Q: The target is Agaricus bisporus lectin: MTYTISIRVYQTTPKGFFRPVERTNWKYANGGTWDEVRGEYVLTMGGSGTSGSLRFVSSDTDESFVATFGVHNYKRWCDIVTNLTNEQTALVINQEYYGVPIRDQARENQLTSYNVANAKGRRFAIEYTVTEGDNLKANLIIG

The starting antibody Fv, with its heavy (HC) and light (LC) chains each numbered sequentially, is: VH: EVQLVESGGGLVQPGGSLRLSCAASGFTFSKYIMSWVRQAPGKGLEWVSVIYADGETFYADSVKGRFTISRHNSKNTLYLQMNSLRAEDTAVYYCARDDDARMVWGQGTTVTVSS VL: DIVMTQSPSFLSASVGDRVTITCRASQGIESELAWYQQKPGKAPKLLIYAADNLESGVPSRFSGSGSGTEFTLTISSLQPEDFATYYCQQHYSREGWTFGQGTKLEIK

In silico complex, binder last:
């Protein structure tokens, strides 16, 4: 069963412009591909059990984060990792959802929304607007 | 580490009932799909039943109406209530956790239906 | 129900041989297929998931391929510990995850 997650990105403040600098996906469990269609990021997955990650950077404020979207046991999930070290790329973090206990738990939680603040107090949020079925939709909100 | 320990198997006469239990540990039980799979002596694997995290259940046609899968999330326990047992239900019954079709199996419990 | 048919049912081979086992689905299942190994008296062990993904801890001599209706499990150089029965399983339908009938692999 093929899944898609269509993601629209919103940046809601005038300070710190975040740019996408990396996108990756878990290659196991049917893998996936990223595409950009009409202002949305579209993750296409060949079945349940995979995910994709996007890394965003704001160079002028020295801030970065990874947002991850996936399907686990036929339900969507999401997570956000902030305050990245230099070693924490989207590739590294995406793999951790399949072997590192705290990341495994985030995947297992099957959240329809998640938000977190970074060390500078900026909030990042994921909100699924279509939470069920094969054609999922989410907003990524950069505060 | 994931552990699944089945119990409740034994010898039972045709038409009888038996309840299997599976004690789970090493993962957040309430968030996983759980299933029963059986294997008759000298035969292949047969999927029996599944229970989803939200409580939805499905059954193989061969057991529908006779078997009931259930779970008790606070006890980390999966159950299979088997009624109206037949000789063809004789098998090793495995408890399994499904993680995106990556099943982790218990060691099994043996049910023998014989007069 | 999606019927899974394995061939061959029995296979005899020597250590070092390349072995291929096939599995055919009665309808398209995309890549939603797993391979299991079972030794006598033991629970099945996952080898391959999503048609071609090697499970952690499984030797690299095992590989899977295929999509749609036809799938293969390959052992590139057979070892003595590979004596077992092999099963494919579809997980395309959320209402029932049927198995193939099994392939018994015997070492000469």
């Amino acid at each position: 069963m093929t899944y898609t997650i269509s993601i629209r990105v919103y940046q809601t403040t005038p300070k710190g412009f975040f740019r996408p600098v990396e996108r990756t996906n878990w290659k196991y469990a049917n893998g996936g591909t990223w595409d950009e269609v009409r202002g949305e990021y579209v993750l296409t997955m060949g079945g349940s059990g995979t995910s994709g990650s996007l890394r965003f950077v704001s160079s002028d404020t020295d801030e970065s984060f990874v947002a991850t979207f996936g399907v686990h046991n036929y339900k969507r999930w999401c997570d956000i990792v902030t305050n990245l070290t230099n070693e924490q790329t989207a590739l590294v973090i995406n793999q951790e959802y399949y072997g590192v206990p705290i990341r495994d738990q985030a995947r297992e939680n099957q959240l329809t929304s998640y938000n977190v603040a970074n060390a500078k107090g900026r909030r990042f949020a994921i909100e699924y607007t279509v939470t069920e079925g094969d054609n999922l939709k989410a907003n990524l909100i950069i505060g | 580490e994931v552990q699944l320990v089945e119990s409740g198997g034994g010898l039972v006469q045709p038409g009888g009932s038996l309840r299997l239990s599976c004690a789970a540990s090493g993962f957040t039980f309430s968030k996983y799909i759980m299933s029963w799979v059986r294997q008759a002596p000298g035969k292949g694997l047969e999927w029996v039943s599944v229970i989803y995290a939200d409580g939805e259940t499905f059954y193989a046609d061969s057991v529908k109406g006779r078997f009931t899968i259930s779970r008790h999330n606070s006890k980390n326990t999966l159950y299979l209530q088997m009624n109206s047992l037949r000789a063809e239900d004789t098998a090793v019954y495995y408890c399994a956790r499904d993680d995106d079709a990556r099943m982790v199996w218990g060691q099994g419990t043996t049910v023998t239906v014989s007069s | 129900d999606i019927v899974m048919t394995q061939s061959p049912s029995f296979l005899s081979a020597s250590v070092g041989d390349r072995v291929t086992i096939t599995c055919r689905a009665s309808q398209g299942i995309e890549s939603e297929l797993a391979w299991y190994q079972q030794k006598p008296g033991k629970a099945p062990k996952l080898l391959i998931y999503a048609a071609d993904n090697l499970e952690s801890g499984v030797p690299s001599r095992f590989s899977g391929s295929g999509s749609g209706t036809e799938f293969t499990l390959t052992i590139s150089s057979l070892q003595p510990e590979d004596f077992a029965t092999y099963y494919c399983q579809q997980h395309y339908s959320r209402e029932g995850w049927t198995f193939g009938q099994g392939t018994k692999l015997e070492i000469k």

A: Every structure and outcome here is a computed prediction, unconfirmed by experiment.

Q: With the starting design as the template, what's the binding verdict on HC D98Y plus LC Y92D?

A: Unfavorable: weaker predicted binding. In the template, HC Asp98 in CDR-H3 hydrogen-bonds through its backbone to the lectin's Asn73, while LC Tyr92 in CDR-L3 only grazes the lectin's Met1. The mutant cannot be placed reliably, so its contacts are unknown, though a bulky tyrosine may crowd CDR-H3.

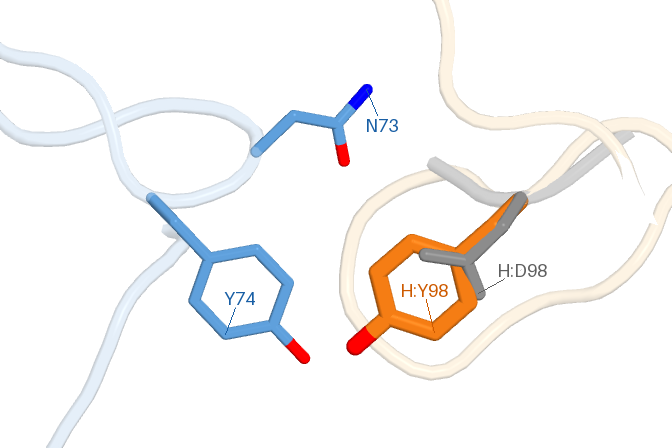
HC D98Y near the lectin's Asn73 and Tyr74, overlaid on the template's pose, with the old side chain gray, the new one orange and target residues blue. Only one of the repeated predictions is pictured each time, with dashes for its possible hydrogen bonds; only those that persist from model to model count as bonds in the text.

Q: Do you estimate that HC K31T, Y52N and D100T together strengthen, weaken or preserve binding?

A: They weaken it, by this estimate, leaving the pose uncertain. HC Lys31 hydrogen-bonds to the lectin's Asn109, and HC Tyr52 rests against its Tyr74. HC Asp100 hydrogen-bonds to the lectin's Ser48 and His72 and the backbones of Gly49 and Asn73. Neutral, branched threonine probably cannot reproduce that network, but the mutation is not isolated.

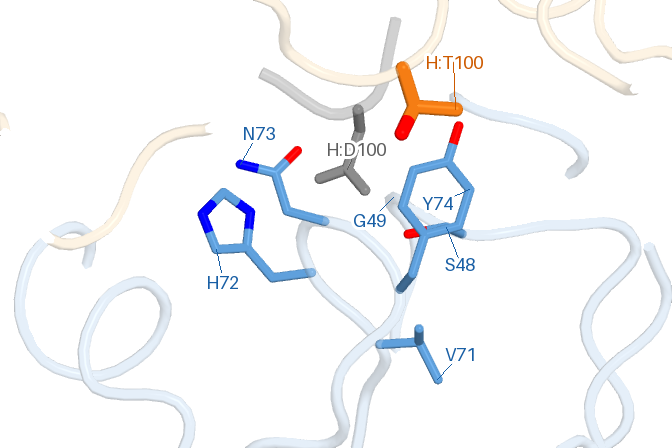
HC D100T, overlaid on the template's pose, beside the lectin's Ser48, Gly49, His72 and Asn73.

Q: Would HC Y52A with LC A50V hurt how this binder sticks?

A: Yes, it's predicted to hurt. Alanine removes the CDR-H2 ring that meets the lectin's Tyr74, while valine adds bulk where LC Ala50 in CDR-L2 touches its Ala29. No dependable pose emerges to show which matters.

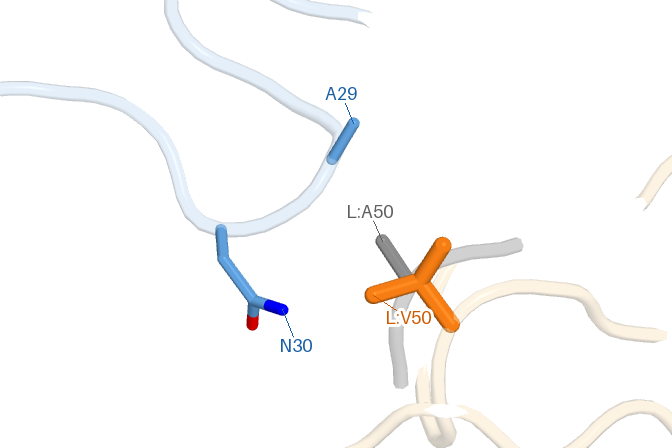
LC A50V beside the lectin's Ala29 and Asn30.

Q: Does the mutant with HC Y32I, HC D100T and LC E32F bind more tightly than the template?

A: No, less tightly in the prediction, with its placement unresolved. HC Tyr32 in CDR-H1 hydrogen-bonds to the lectin's Glu108, and LC Glu32 in CDR-L1 to the backbone of its Met1. Neither isoleucine nor phenylalanine has a side chain that can do so, and the Asp100 carboxylate is gone again.

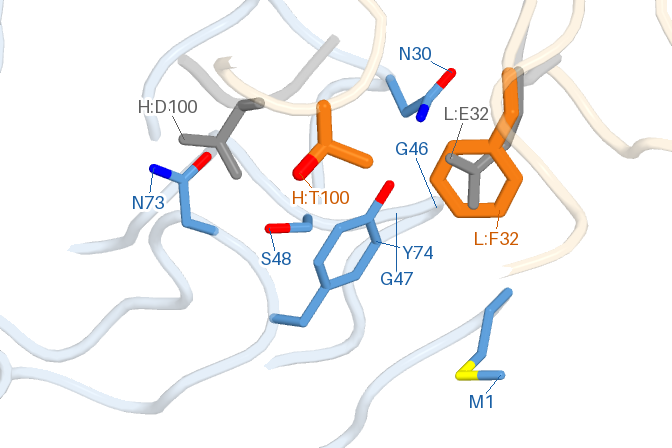
HC D100T and LC E32F, overlaid on the template's pose, with the lectin's Met1, Ser48 and Asn73.

Q: What's the verdict on HC I33A, HC D98E and LC Y49K?

A: Unfavorable: binding is modelled as weaker. HC Ile33 lies against the lectin's Asn73 and Tyr74, and framework residue LC Tyr49 against its Tyr28. The mutations shrink the first, swap the second's ring for a flexible charge, and lengthen HC Asp98. Without a trustworthy pose, the cause stays open.

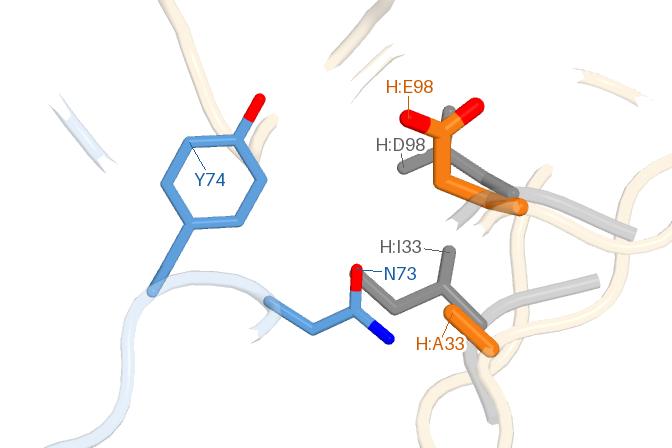
HC I33A and D98E near the lectin's Asn73 and Tyr74.

Q: What's your best estimate for HC Y32L, HC D99P and LC N53A?

A: They weaken binding, by this estimate, and the complex is poorly defined. Leucine lacks the hydroxyl for the lectin's Glu108, and alanine trims LC Asn53 where it meets the lectin's Tyr28. Proline removes HC Asp99's salt bridge to the lectin's Arg107 and may also distort CDR-H3.

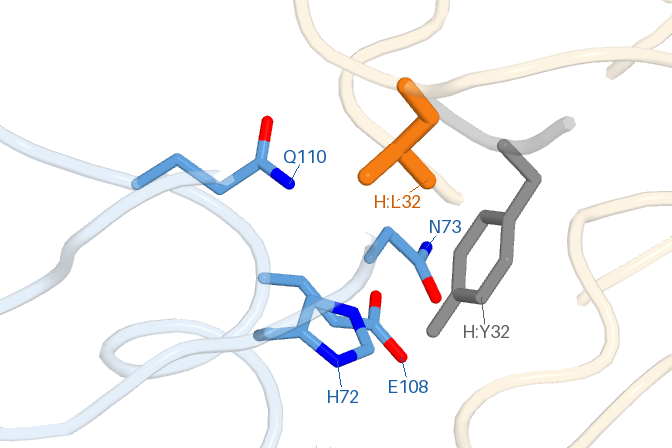
HC Y32L with the lectin's His72, Asn73, Glu108 and Gln110.

Q: Would HC K31R with LC S31D hurt binding?

A: No, the prediction shows no real effect, so the template stays. HC Arg31 keeps the positive charge, touches the lectin's Glu108 and Asn109, and hydrogen-bonds to the Asn109 backbone. LC Asp31 hydrogen-bonds to the lectin's Asn30, which serine only brushed. Added contacts bring no evident gain here.

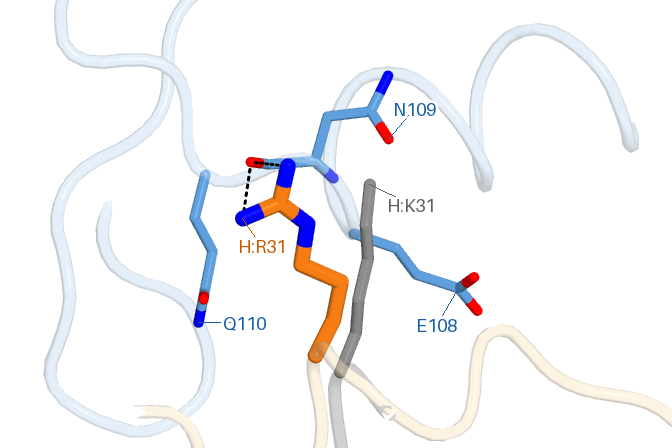
HC K31R beside the lectin's Glu108, Asn109 and Gln110.

Q: Does combining HC Y52F, LC E32M and LC A50E give tighter binding than the template?

A: No, the computed binding is looser, with no settled pose. Phenylalanine keeps the ring beside the lectin's Tyr74, but methionine gives up the carboxylate suited to the backbone of its Met1. Glutamate puts a long, charged side chain by the lectin's small Ala29, plausibly a poor fit.

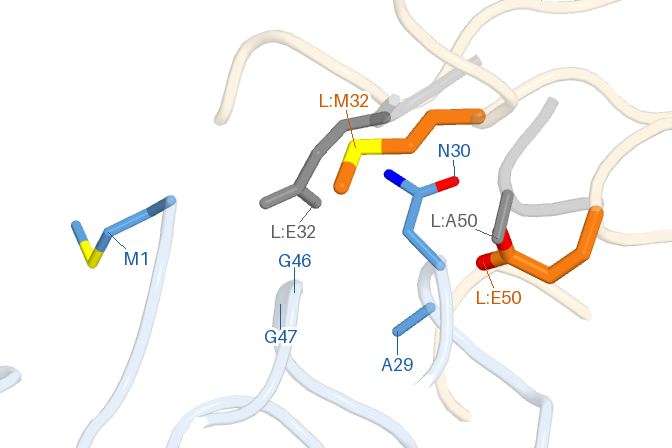
LC E32M and A50E near the lectin's Met1, Ala29 and Asn30.

Q: What's the binding verdict on LC S31H with LC Y92V?

A: Unfavorable: weaker predicted binding and an uncertain placement. LC Ser31 and Tyr92 only skim the lectin's Asn30 and Met1, respectively, so the contacts do not explain this result.

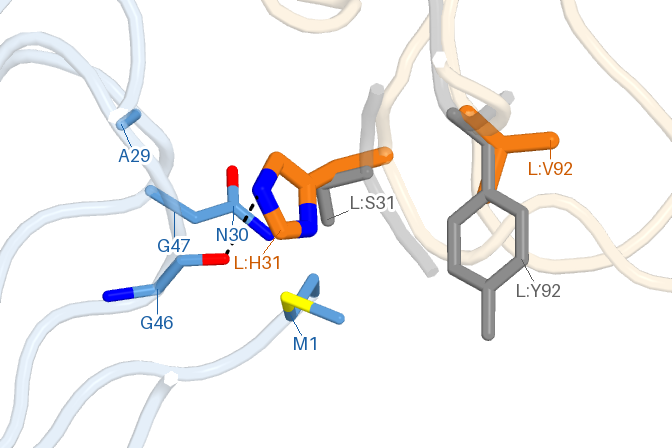
LC S31H and Y92V near the lectin's Met1, Asn30 and Gly46.

Q: Would you expect LC S31D with LC N53L to strengthen, weaken or preserve binding?

A: Weaken it, by this estimate, with no reliable pose. S31D was tolerated alongside HC K31R, so suspicion falls on leucine replacing the polar LC Asn53 beside the lectin's Tyr28. That remains an inference, since neither mutation appears alone.

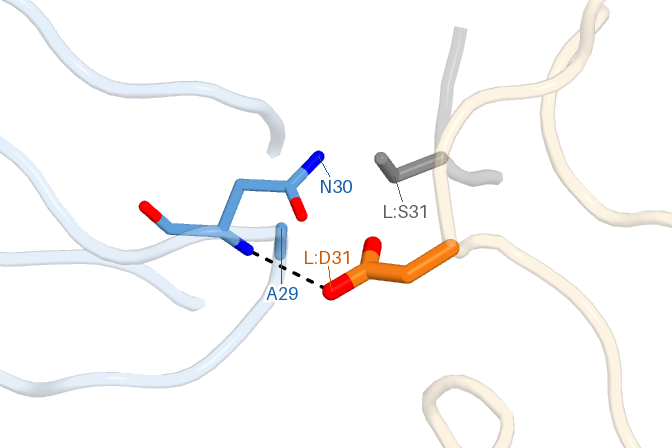
LC S31D beside the lectin's Ala29 and Asn30.

Q: Would HC Y32H with HC D99E hurt how the binder sticks?

A: No, it's predicted to help greatly, and this mutant becomes the template. HC His32 hydrogen-bonds to the lectin's Asn73, where tyrosine bonded to its Glu108. HC Glu99 keeps the salt bridge to the lectin's Arg107 with a longer reach.

HC Asp98 and the HC Ala101 backbone gain hydrogen bonds to the lectin's Tyr74, and HC Lys31 gains one to its Asn109 backbone. Meanwhile, HC Ile33, LC Glu30 and LC Ala50 lose close contact with the lectin's Asn73, Met1 and Ala29, respectively. The pair may seat the heavy chain better against the Asn73–Tyr74 loop, though neither mutation can take the credit alone.

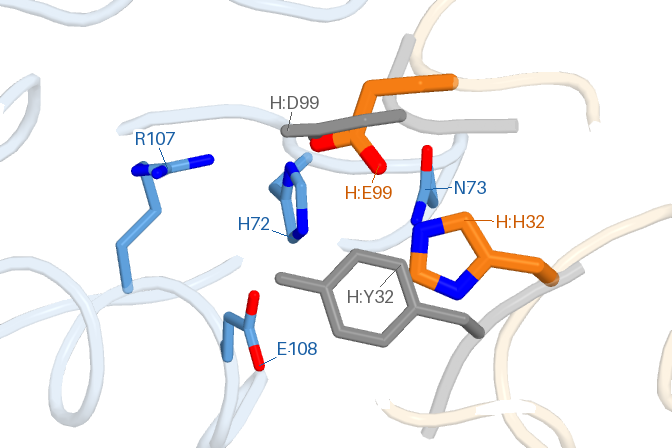
HC D99E and Y32H with the lectin's His72, Asn73, Arg107 and Glu108.

Q: Does adding HC D98W and R102F make it bind more tightly than this template?

A: No, far less tightly in the prediction, and the pose becomes unreliable. HC Asp98 now touches and hydrogen-bonds to the lectin's Tyr74, a fit that bulky tryptophan probably cannot keep. HC Arg102 has no consistent lectin contact, but replacing it could alter the shape of CDR-H3.

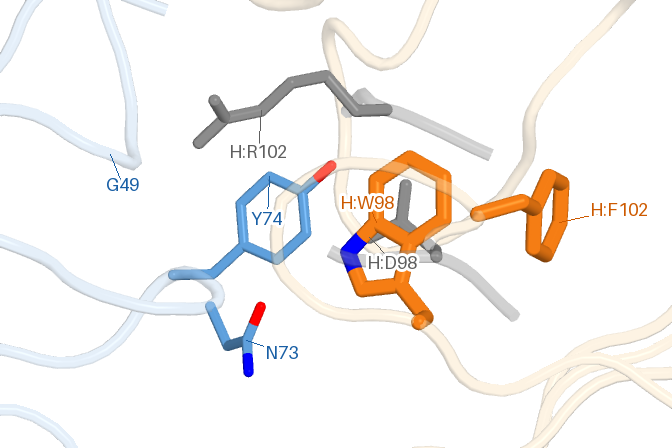
HC D98W and R102F near the lectin's Gly49, Asn73 and Tyr74.

Q: What's the verdict on HC D100N with LC Y49P?

A: Strongly unfavorable: much weaker predicted binding, with no credible placement. Asparagine keeps aspartate's size but loses its charge and turns an acceptor into a donor, which may disrupt the network around the lectin's Ser48, Gly49 and His72. LC Tyr49 makes no stable lectin contact in this template, yet proline could disturb the framework.

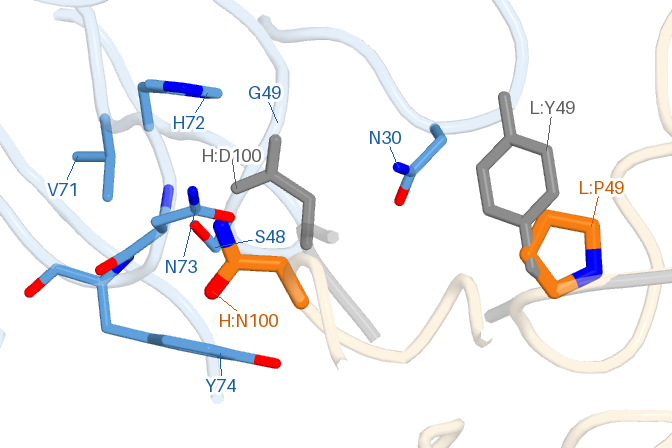
HC D100N and LC Y49P, overlaid on the template's pose, with the lectin's Asn30, Ser48, Gly49 and His72.

Q: What's your best estimate for HC I33D with HC A53S?

A: They strengthen binding, by this estimate, and both join the template. HC Ile33 leaned against the lectin's Tyr74, whereas aspartate hardly reaches it. HC position 53 in CDR-H2 has no lasting lectin contact before or after. The contacts do not explain the gain, but a hydrophobic residue at HC 33 appears dispensable.

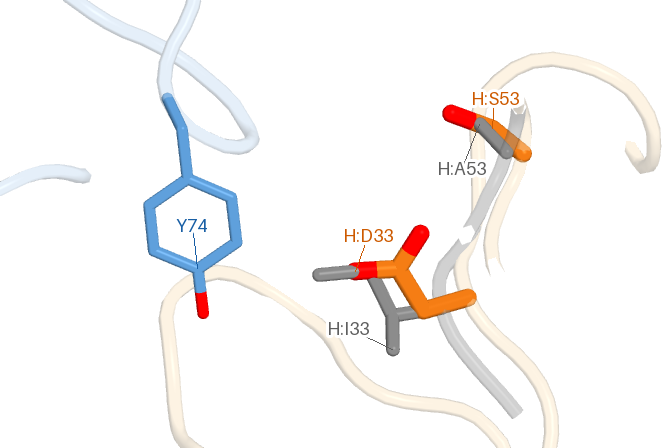
HC I33D and A53S with the lectin's Tyr74.

Q: Would HC Y52H, LC S31N and LC W97L hurt binding?

A: No, they're predicted to help, and all are kept. Neither HC 52 nor LC 97 steadily touches the lectin before or after, while LC Asn31 newly brushes its Asn30 and Gly46. HC Asp98 and LC Arg94 settle against the lectin's Tyr74, and LC Glu30 gains a hydrogen bond to its Met1 backbone. LC Tyr49 and Asn53 lose hydrogen bonds that the preceding template made to the lectin's Tyr28 backbone and Asn30, respectively. The benefit may come from an indirect shift in seating.

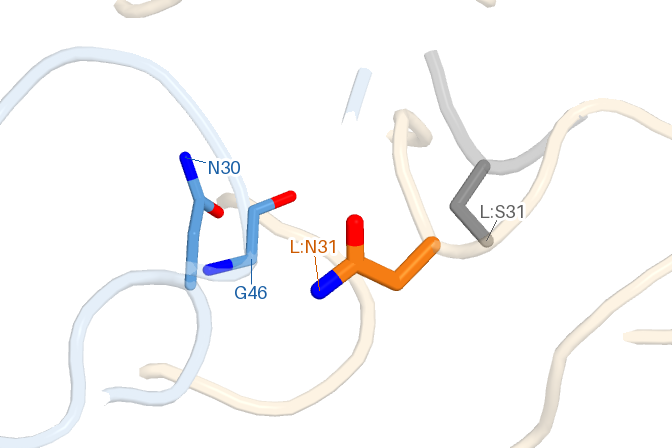
LC S31N beside the lectin's Asn30 and Gly46.

Q: Which design is best overall?

A: The one carrying HC Y32H, I33D, Y52H, A53S and D99E with LC S31N and W97L. It has a confidently modelled interface and is predicted to bind far better than the start.

Its sequence is: VH: EVQLVESGGGLVQPGGSLRLSCAASGFTFSKHDMSWVRQAPGKGLEWVSVIHSDGETFYADSVKGRFTISRHNSKNTLYLQMNSLRAEDTAVYYCARDEDARMVWGQGTTVTVSS VL: DIVMTQSPSFLSASVGDRVTITCRASQGIENELAWYQQKPGKAPKLLIYAADNLESGVPSRFSGSGSGTEFTLTISSLQPEDFATYYCQQHYSREGLTFGQGTKLEIK

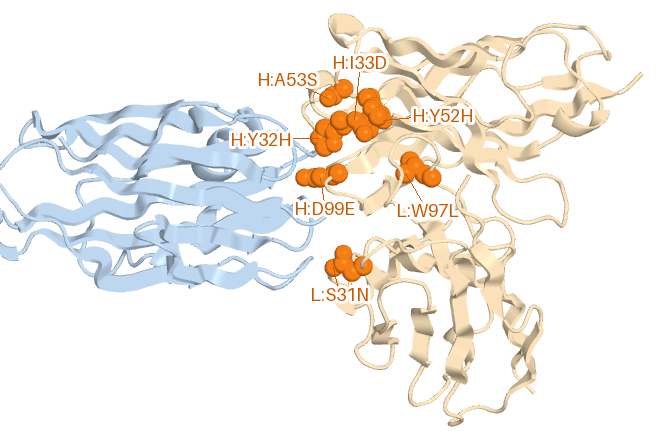
The whole final complex, with the lectin pale blue, the binder pale orange and side chains that differ from the start as orange spheres.

Q: What does this target want from a binder?

A: The predictions favor a polar, acidic CDR-H3. HC Asp100 bonds to the lectin's Ser48, Gly49, His72 and Asn73, HC Glu99 pairs with its Arg107, and HC Asp98 and the Ala101 backbone bond to its Tyr74. CDR-H1 adds hydrogen bonds from HC His32 and the Lys31 backbone to the lectin's Asn73, from Lys31 to its Gln110, and from Thr28 to its Glu108. On the light chain, the favored arrangement has acidic Glu30 and Glu32 at the lectin's N-terminal backbone, small Ala50 against its Ala29, and Arg94 against its Tyr74.

The predictions disfavor mutants with aromatic bulk at HC 98, no acid at HC 99 or 100, aliphatic residues at HC 32, nonpolar residues at LC 32 or 53, or larger ones at LC 50. Every mutant combines changes, so these preferences are inferred from combinations rather than established for single positions.